# A nanobody against a Flavobacterium PKD domain

The target is a PKD domain-containing protein from Flavobacterium, and the sequence shown may be just one domain of it.

Target sequence: MHNSTDTNFPKLMNYSVEYSGTGTLAEVKWNFGDGTTGAGTVVTHMYTAAGTYEAKADVTIKKEGSECTSTLKRTVTVD

Starting nanobody: DVQLQASGGGSVQAGGSLRLSCVASQNILDFNSMGWYRQVPGSQRERVALILDGKAYSAGSVEGRFTISRDNAKNSIYLQMNNLKPEDSAVYYCRAILGREYWGQGTQVTVSS

Folding the sequences together gives this model.
């Protein structure tokens, strides 16, 4: 799970998930910690207020007919 | 697979205007976001405008001069660039996010004093 800010858009956060294992990254679902959600391995989110948020990514990997979902989280701050 | 076709670059004198276009290969209402970046050689790409959740945003350094818009019927976004300055000279790229990111080809904008 990766996040990065944008100096030109202070309340914008870029989020991504990378996977290099032997399975297939089937799904990524996001909770941005402000009551909003998103989907995809790359997602851009604009917060409406400055603050600190707990972002979560639910990552689903498929391998040989099986599924595993892991939750990744990060505390992020936007100005 | 999403394809983006950017166009509309060129040379213009300072104070002039250009309009960039980016046509997507599918319905742009499905996208998380679409936007414009620019890059000067030797620097990282910087975002100058985006449409996110139906709302348009411009970077502070171009606020009031650059306006992003979309035409859903043509699957296109535009960047209207007014009052151009030499420091706006760069290669401009359109970007779209639908599950993952997609980039168009760059279009050169050159502003001479």

The site comprises target strand residues L12, N14, A39 and V42 through M46, with loop residues D6, N8, F9, G40 and T41. Numbering runs sequentially along each chain rather than following an antibody scheme. All structures and outcomes here are computed, not measured. Each variant is made from the running best and compared with it, and mutations always refer to the binder.

## The target's F9 pocket and A39–V42 stretch

Problem: How does Y57I, in CDR2, affect the starting design?

Solution: It is predicted to be harmful. Y57 lies against target F9 and M46, whereas isoleucine touches only F9. The long aromatic side chain probably bridges a gap that a shorter one cannot.

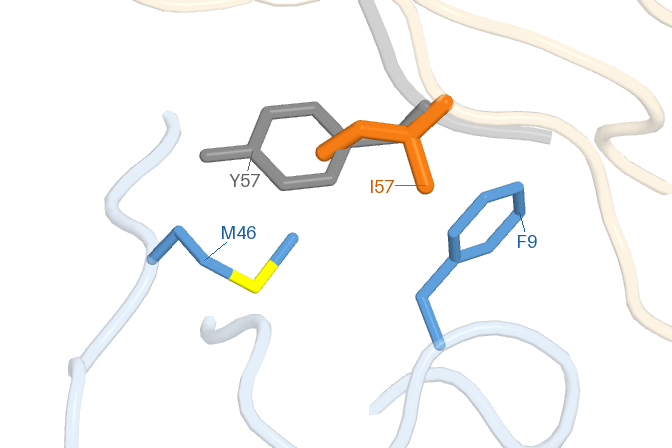
Y57I beside target F9 and M46, with the old side chain gray, the new one orange and target residues blue. These views use one predicted model apiece and draw its polar contacts as dashes; the text counts only contacts that most of the models share.

Problem: What follows from G99A, in CDR3?

Solution: Predicted affinity decreases. G99 forms backbone hydrogen bonds with target T41 and V42. Alanine keeps the bonds to T41 but loses the one to V42, which seems to outweigh a new contact between binder N32 and target V43.

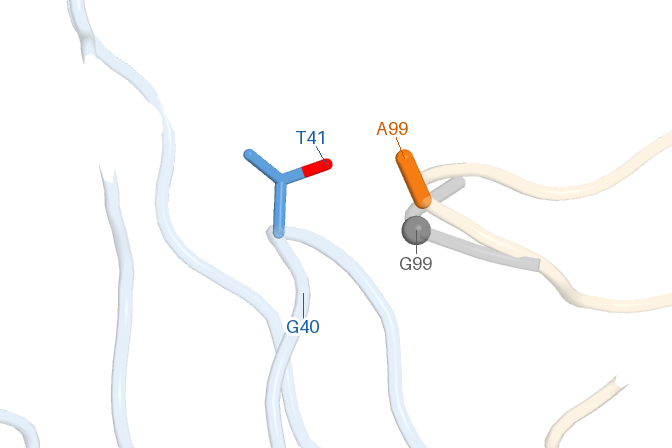
G99A with target G40 and T41.

Problem: How does L29S in CDR1 fare together with G99L?

Solution: This variant is predicted to bind better and becomes the running best. Position 29 has no lasting target contact before or after. L99 retains glycine's hydrogen bonds and also rests on target A39 and G40, which alanine does not reach. That added packing is a plausible cause, although the mutations are not tested separately.

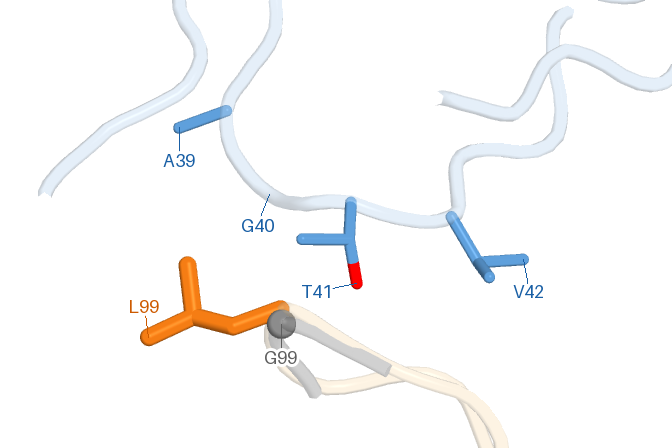
G99L with target A39, G40, T41 and V42.

## CDR1 and CDR3 along the target strand

Problem: What happens with N32I in CDR1 and R95Q in CDR3?

Solution: Predicted affinity decreases sharply. N32 packs against target V43 and hydrogen-bonds to the T44 backbone, while isoleucine, with no polar group, merely grazes A39. Position 95 loses its faint contacts, and binder L99 loses its bond to target V42. Either mutation could contribute.

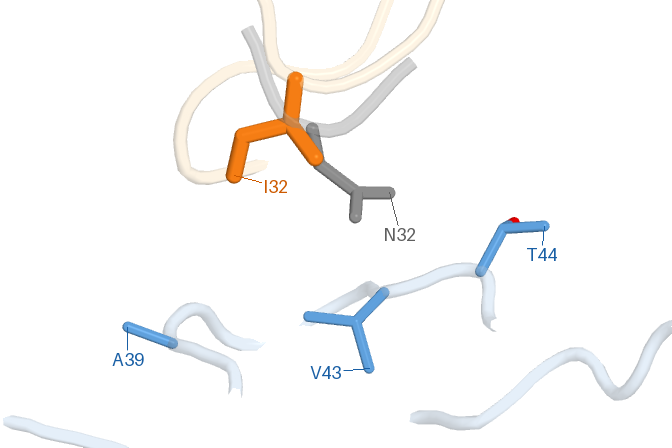
N32I with target A39, V43 and T44.

Problem: What does N32T do on its own?

Solution: It is predicted to diminish binding. Threonine keeps neither the packing on target V43 nor the bond to T44. Polarity alone appears insufficient, perhaps because the hydroxyl lacks the reach of asparagine's amide.

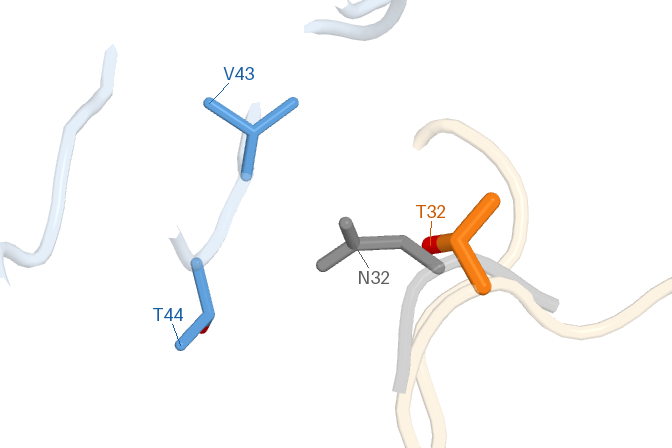
N32T with target V43 and T44.

Problem: How does the combination Y57V, I97D and L99D compare?

Solution: It is expected to be a weaker binder. V57 keeps target F9 but loses M46. D97 still touches V42, though it places a charge against a nonpolar side chain. D99 gives up leucine's packing and backbone bonds, and the hydrogen bond from binder N32 shifts from target T44 to V42. The cost cannot be pinned on one mutation.

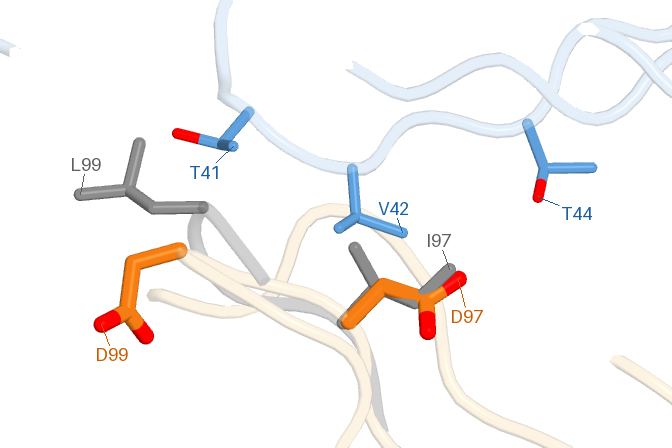
L99D and I97D with target T41, V42 and T44, the old binder laid onto the new pose.

## CDR2 around the target's M46

Problem: What is the effect of L52I, in CDR2?

Solution: It is predicted to be helpful and is carried forward. Both isomers sit against target T44, H45 and M46, while binder L50 loses its contact with target F9. Isoleucine's branching may fit the strand better, but the contacts do not explain the gain.

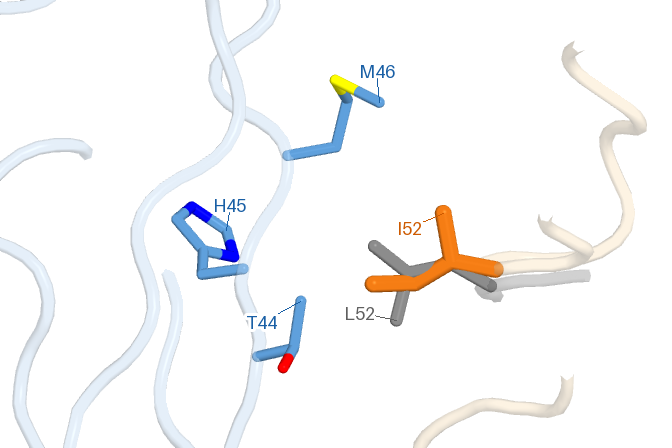
L52I with target T44, H45 and M46.

Problem: What comes of combining D53W and Y57A in CDR2 with L99T?

Solution: The variant is predicted to bind far worse. W53 loses aspartate's slight touch on target M46, and A57 reaches F9 but not M46. T99 keeps the backbone bonds without covering A39 and G40. Binder L50 regains target F9, but that apparently cannot offset the packing lost in two places.

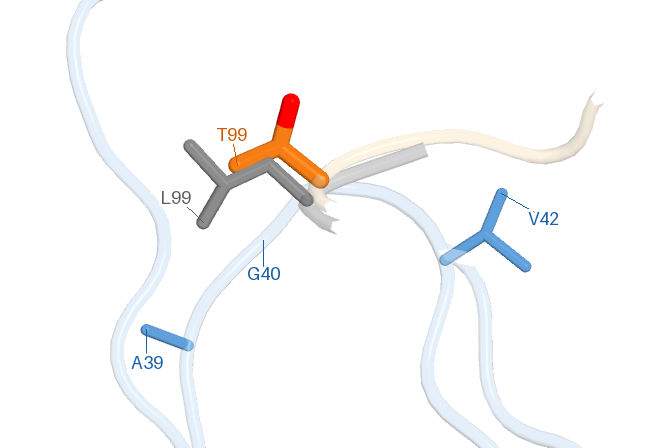
L99T with target A39, G40 and V42.

Problem: How do D53T and A59F, both in CDR2, fare?

Solution: They are predicted to be very harmful, and no reliable complex emerges. D53 only brushes target M46, whereas A59 nestles against N8 and F9. A phenyl ring may crowd that spot, but without a dependable structure this is conjecture.

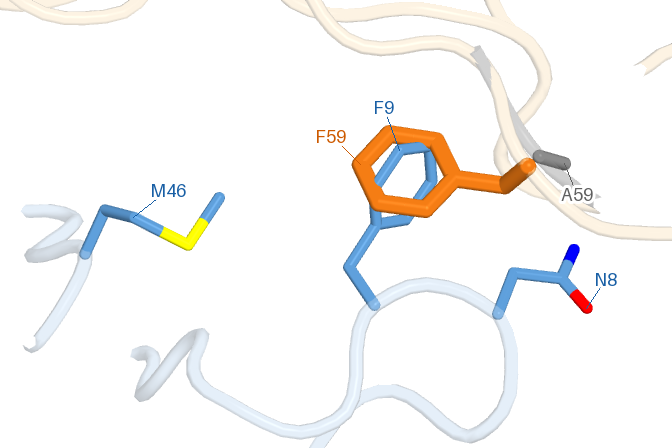
A59F with target N8, F9 and M46, the variant laid onto the earlier design's pose.

## CDR3 and neighboring loops near the target's V42

Problem: What do R95N, L98F and R100N do to CDR3?

Solution: Predicted affinity increases, and all three join the running best. Position 95 loses its marginal contacts with target V42 and T44, position 98 has no stable contact either way, and position 100 still skims T41 and V42. Binder L50 recovers target F9. Removing two positive charges or reshaping the loop might help, but the contacts offer no clear explanation.

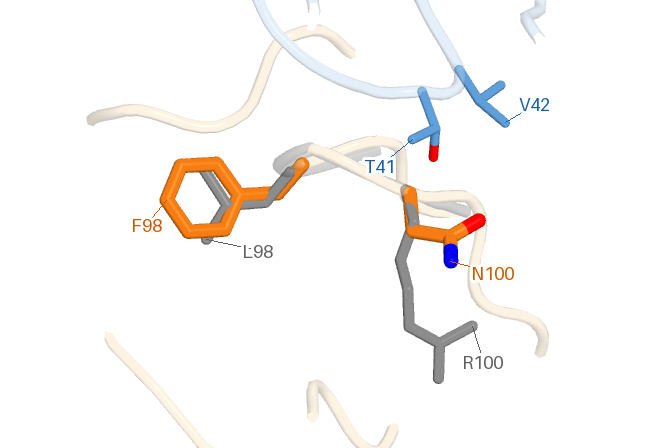
R100N and L98F with target T41 and V42.

Problem: What results from S58W in CDR2 with I97W and L99H?

Solution: This is expected to be a much weaker binder, and its placement on the target is uncertain. In the running best, S58 grazes target F9, I97 lies on V42 and T44, and L99 covers A39 and G40. Three new rings may be too bulky for these positions.

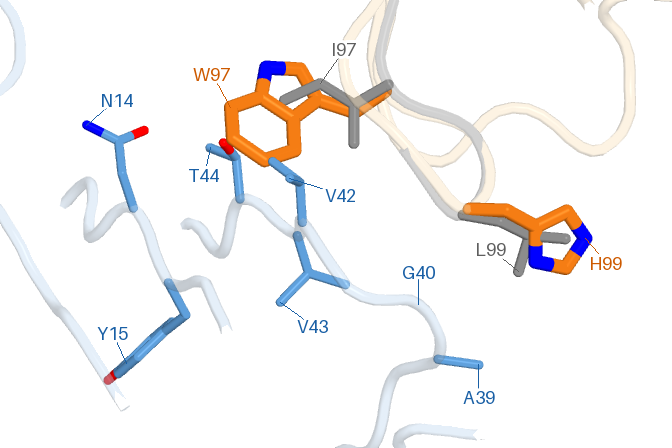
L99H and I97W with target N14, Y15, A39, G40 and V42 through T44, the variant laid onto the earlier design's pose.

Problem: How does L50F in CDR2 perform alongside I97F and L99R?

Solution: The set is predicted to diminish binding greatly. F50 adds target M46 to leucine's contacts with F9 and L12, and F97 adds V43. However, R99 keeps only the hydrogen bonds, leaving A39 and G40 uncovered, and binder Y57 loses target F9. The new contacts may come at the expense of better-fitting ones.

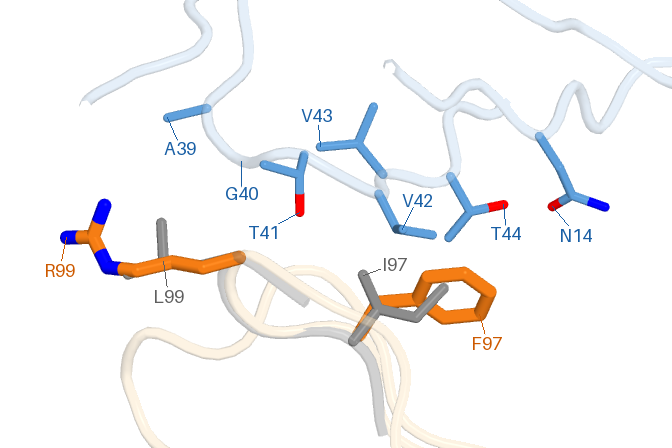
L99R and I97F with target N14 and A39 through T44.

Problem: What happens when N32T is joined by S58V and, in CDR3, E101L?

Solution: Predicted affinity decreases steeply. T32 again lets go of target V43 and T44, and binder I52 loses target M46. V58 still skims F9, and L101 touches V42 as glutamate does. Since N32T alone is predicted to cost less in an earlier design, the other mutations may add to the loss.

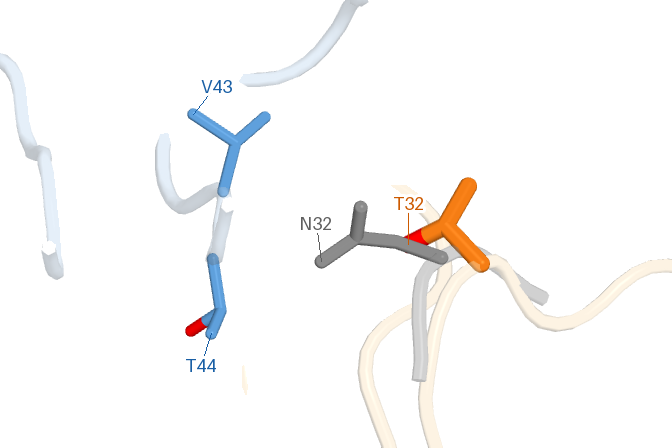
N32T with target V43 and T44.

## The interface from F9 and L12 to the T41–M46 stretch

Problem: What follows from S33N in CDR1 with L50Q and Y57L?

Solution: The variant is predicted to bind much worse and yields no trustworthy arrangement. S33 makes only glancing contact with target T44, but L50 covers F9 and L12, and Y57 spans F9 and M46. A polar amide and a shorter side chain plausibly suit this hydrophobic patch poorly.

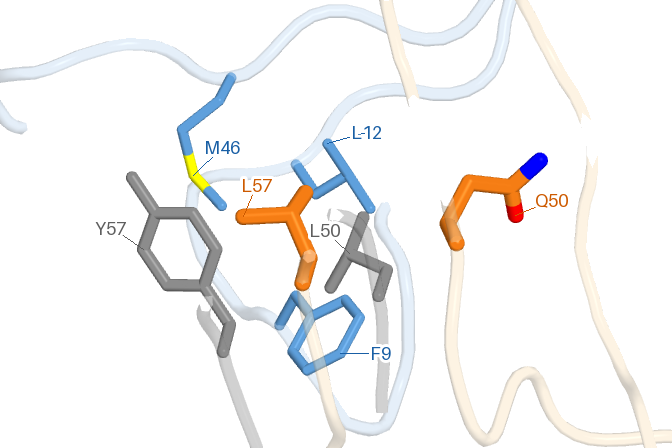
Y57L and L50Q with target F9, L12 and M46.

Problem: How do S33T, I52T and L99R fare together?

Solution: They are predicted to be harmful. Position 33 still just brushes target T44. T52, smaller and more polar than isoleucine, loses H45 and only grazes T44 and M46. R99 again keeps the backbone bonds without packing on A39 and G40. Both losses of packing probably matter.

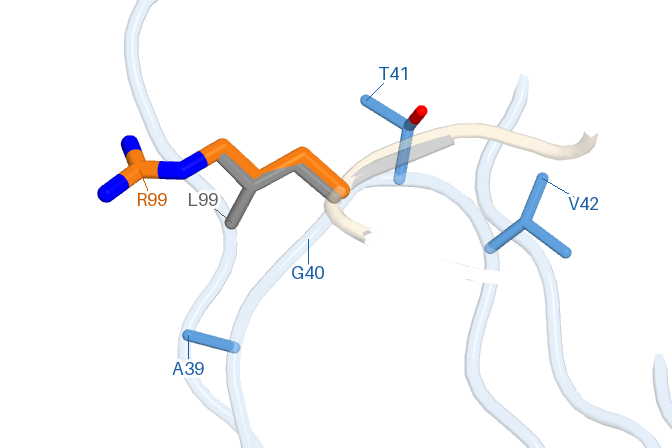
L99R with target A39, G40, T41 and V42.

Problem: What does D53Y do?

Solution: It is predicted to be harmless, with no clear gain, so D53 stays. Aspartate has no persistent contact here, while tyrosine lies against target H45 and hydrogen-bonds to it. Such edge contacts may do little more than replace interactions with water.

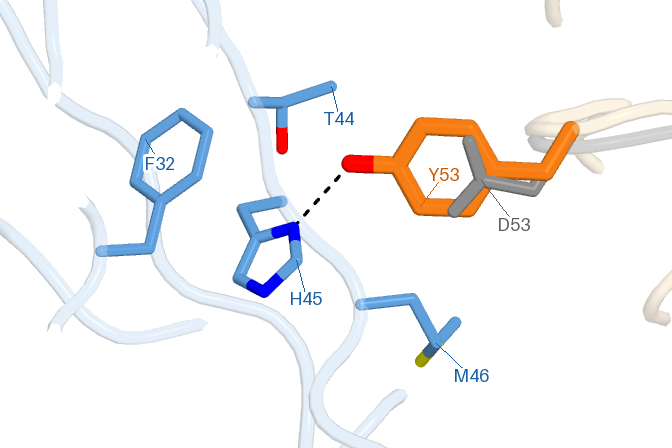
D53Y with target F32, T44, H45 and M46.

Problem: What is the effect of N100Q?

Solution: Predicted affinity is essentially unchanged, and N100 is retained. Both amides only skim target T41 and V42, so the extra methylene seems to find nothing useful.

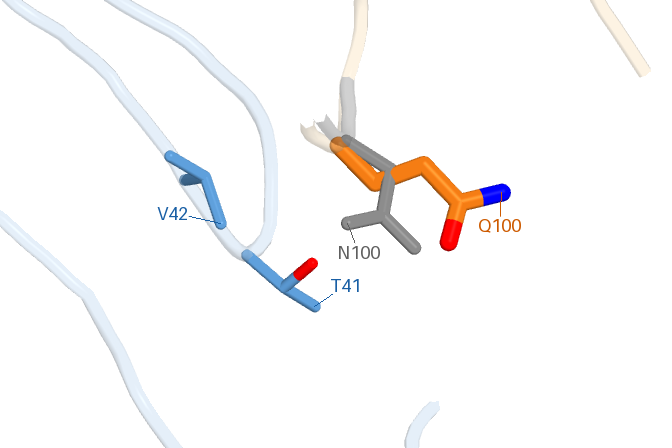
N100Q with target T41 and V42.

Problem: How does L50W compare with the running best?

Solution: It is expected to be a far weaker binder. Tryptophan still touches target F9 and L12, but binder I52 loses T44, H45 and M46 on the target. The large ring probably props CDR2 away from that strand.

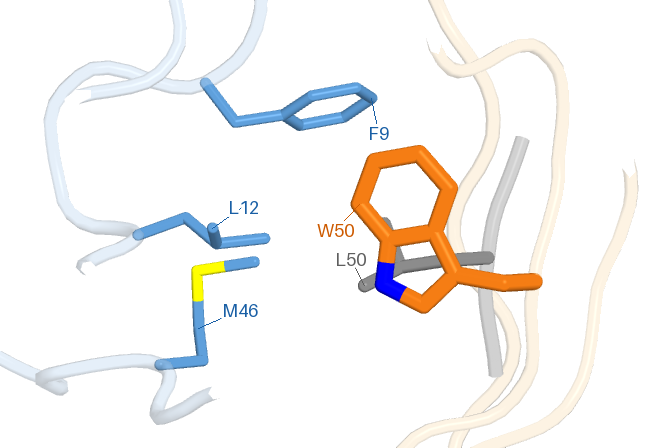
L50W with target F9, L12 and M46.

Problem: What comes of pairing N32D with L50V?

Solution: The pair is predicted to bind worse. D32 preserves asparagine's contacts with target V43 and T44, while V50 keeps F9 but loses L12. Binder I52 also loses target T44 and H45, and binder L99 its bond to target V42. Valine may be too short, though the new charge could also contribute.

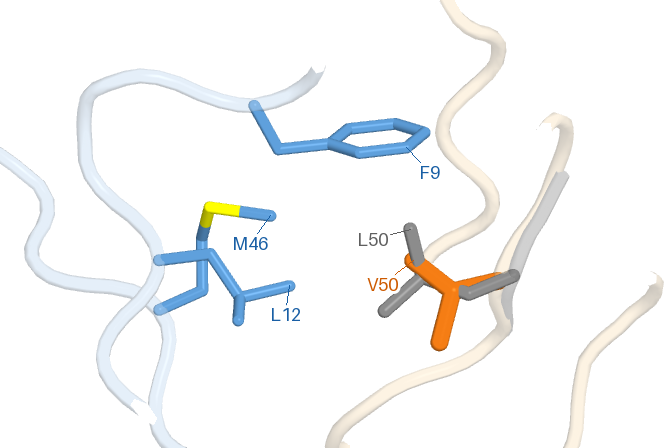
L50V with target F9, L12 and M46.

## The whole interface

The best design carries L29S, L52I, R95N, L98F, G99L and R100N. It is predicted to bind far better than the starting nanobody, and its interface is modelled with confidence.

Final sequence: DVQLQASGGGSVQAGGSLRLSCVASQNISDFNSMGWYRQVPGSQRERVALIIDGKAYSAGSVEGRFTISRDNAKNSIYLQMNNLKPEDSAVYYCNAIFLNEYWGQGTQVTVSS

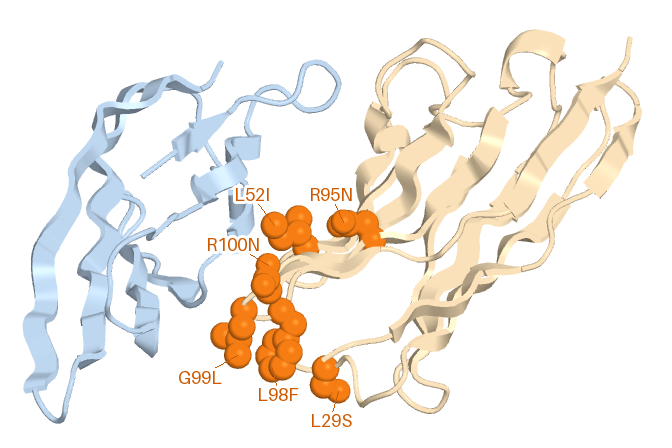
The final complex, with the target pale blue, the binder pale orange and side chains that differ from the start as orange spheres.

At the target's hydrophobic F9, L12 and M46 patch, the predictions favor a medium-sized leucine at binder position 50 and a long aromatic tyrosine at 57, with isoleucine at 52 against target T44 through M46. Small A59 fits beside target N8 and F9, although its role is never isolated.

Along the target strand, they favor binder N32 bonding to the T44 backbone, nonpolar I97 on V42 and T44, and L99 combining backbone bonds to T41 and V42 with packing on A39 and G40. Binder E101 also touches target V42.

In the framework, E46 hydrogen-bonds to target N8, and R47 forms a salt bridge with D6, bonds to N8 and N14, and lies on F9 and L12. Neither is mutated, so their importance is inferred from contacts alone.

The predictions argue against tryptophan at binder position 50, shorter side chains at 57, threonine at 32 and alanine at 99. Polar or charged replacements for L99 also fare poorly, though only in combinations. Extra contacts are not enough if they lie at the edge or displace existing packing.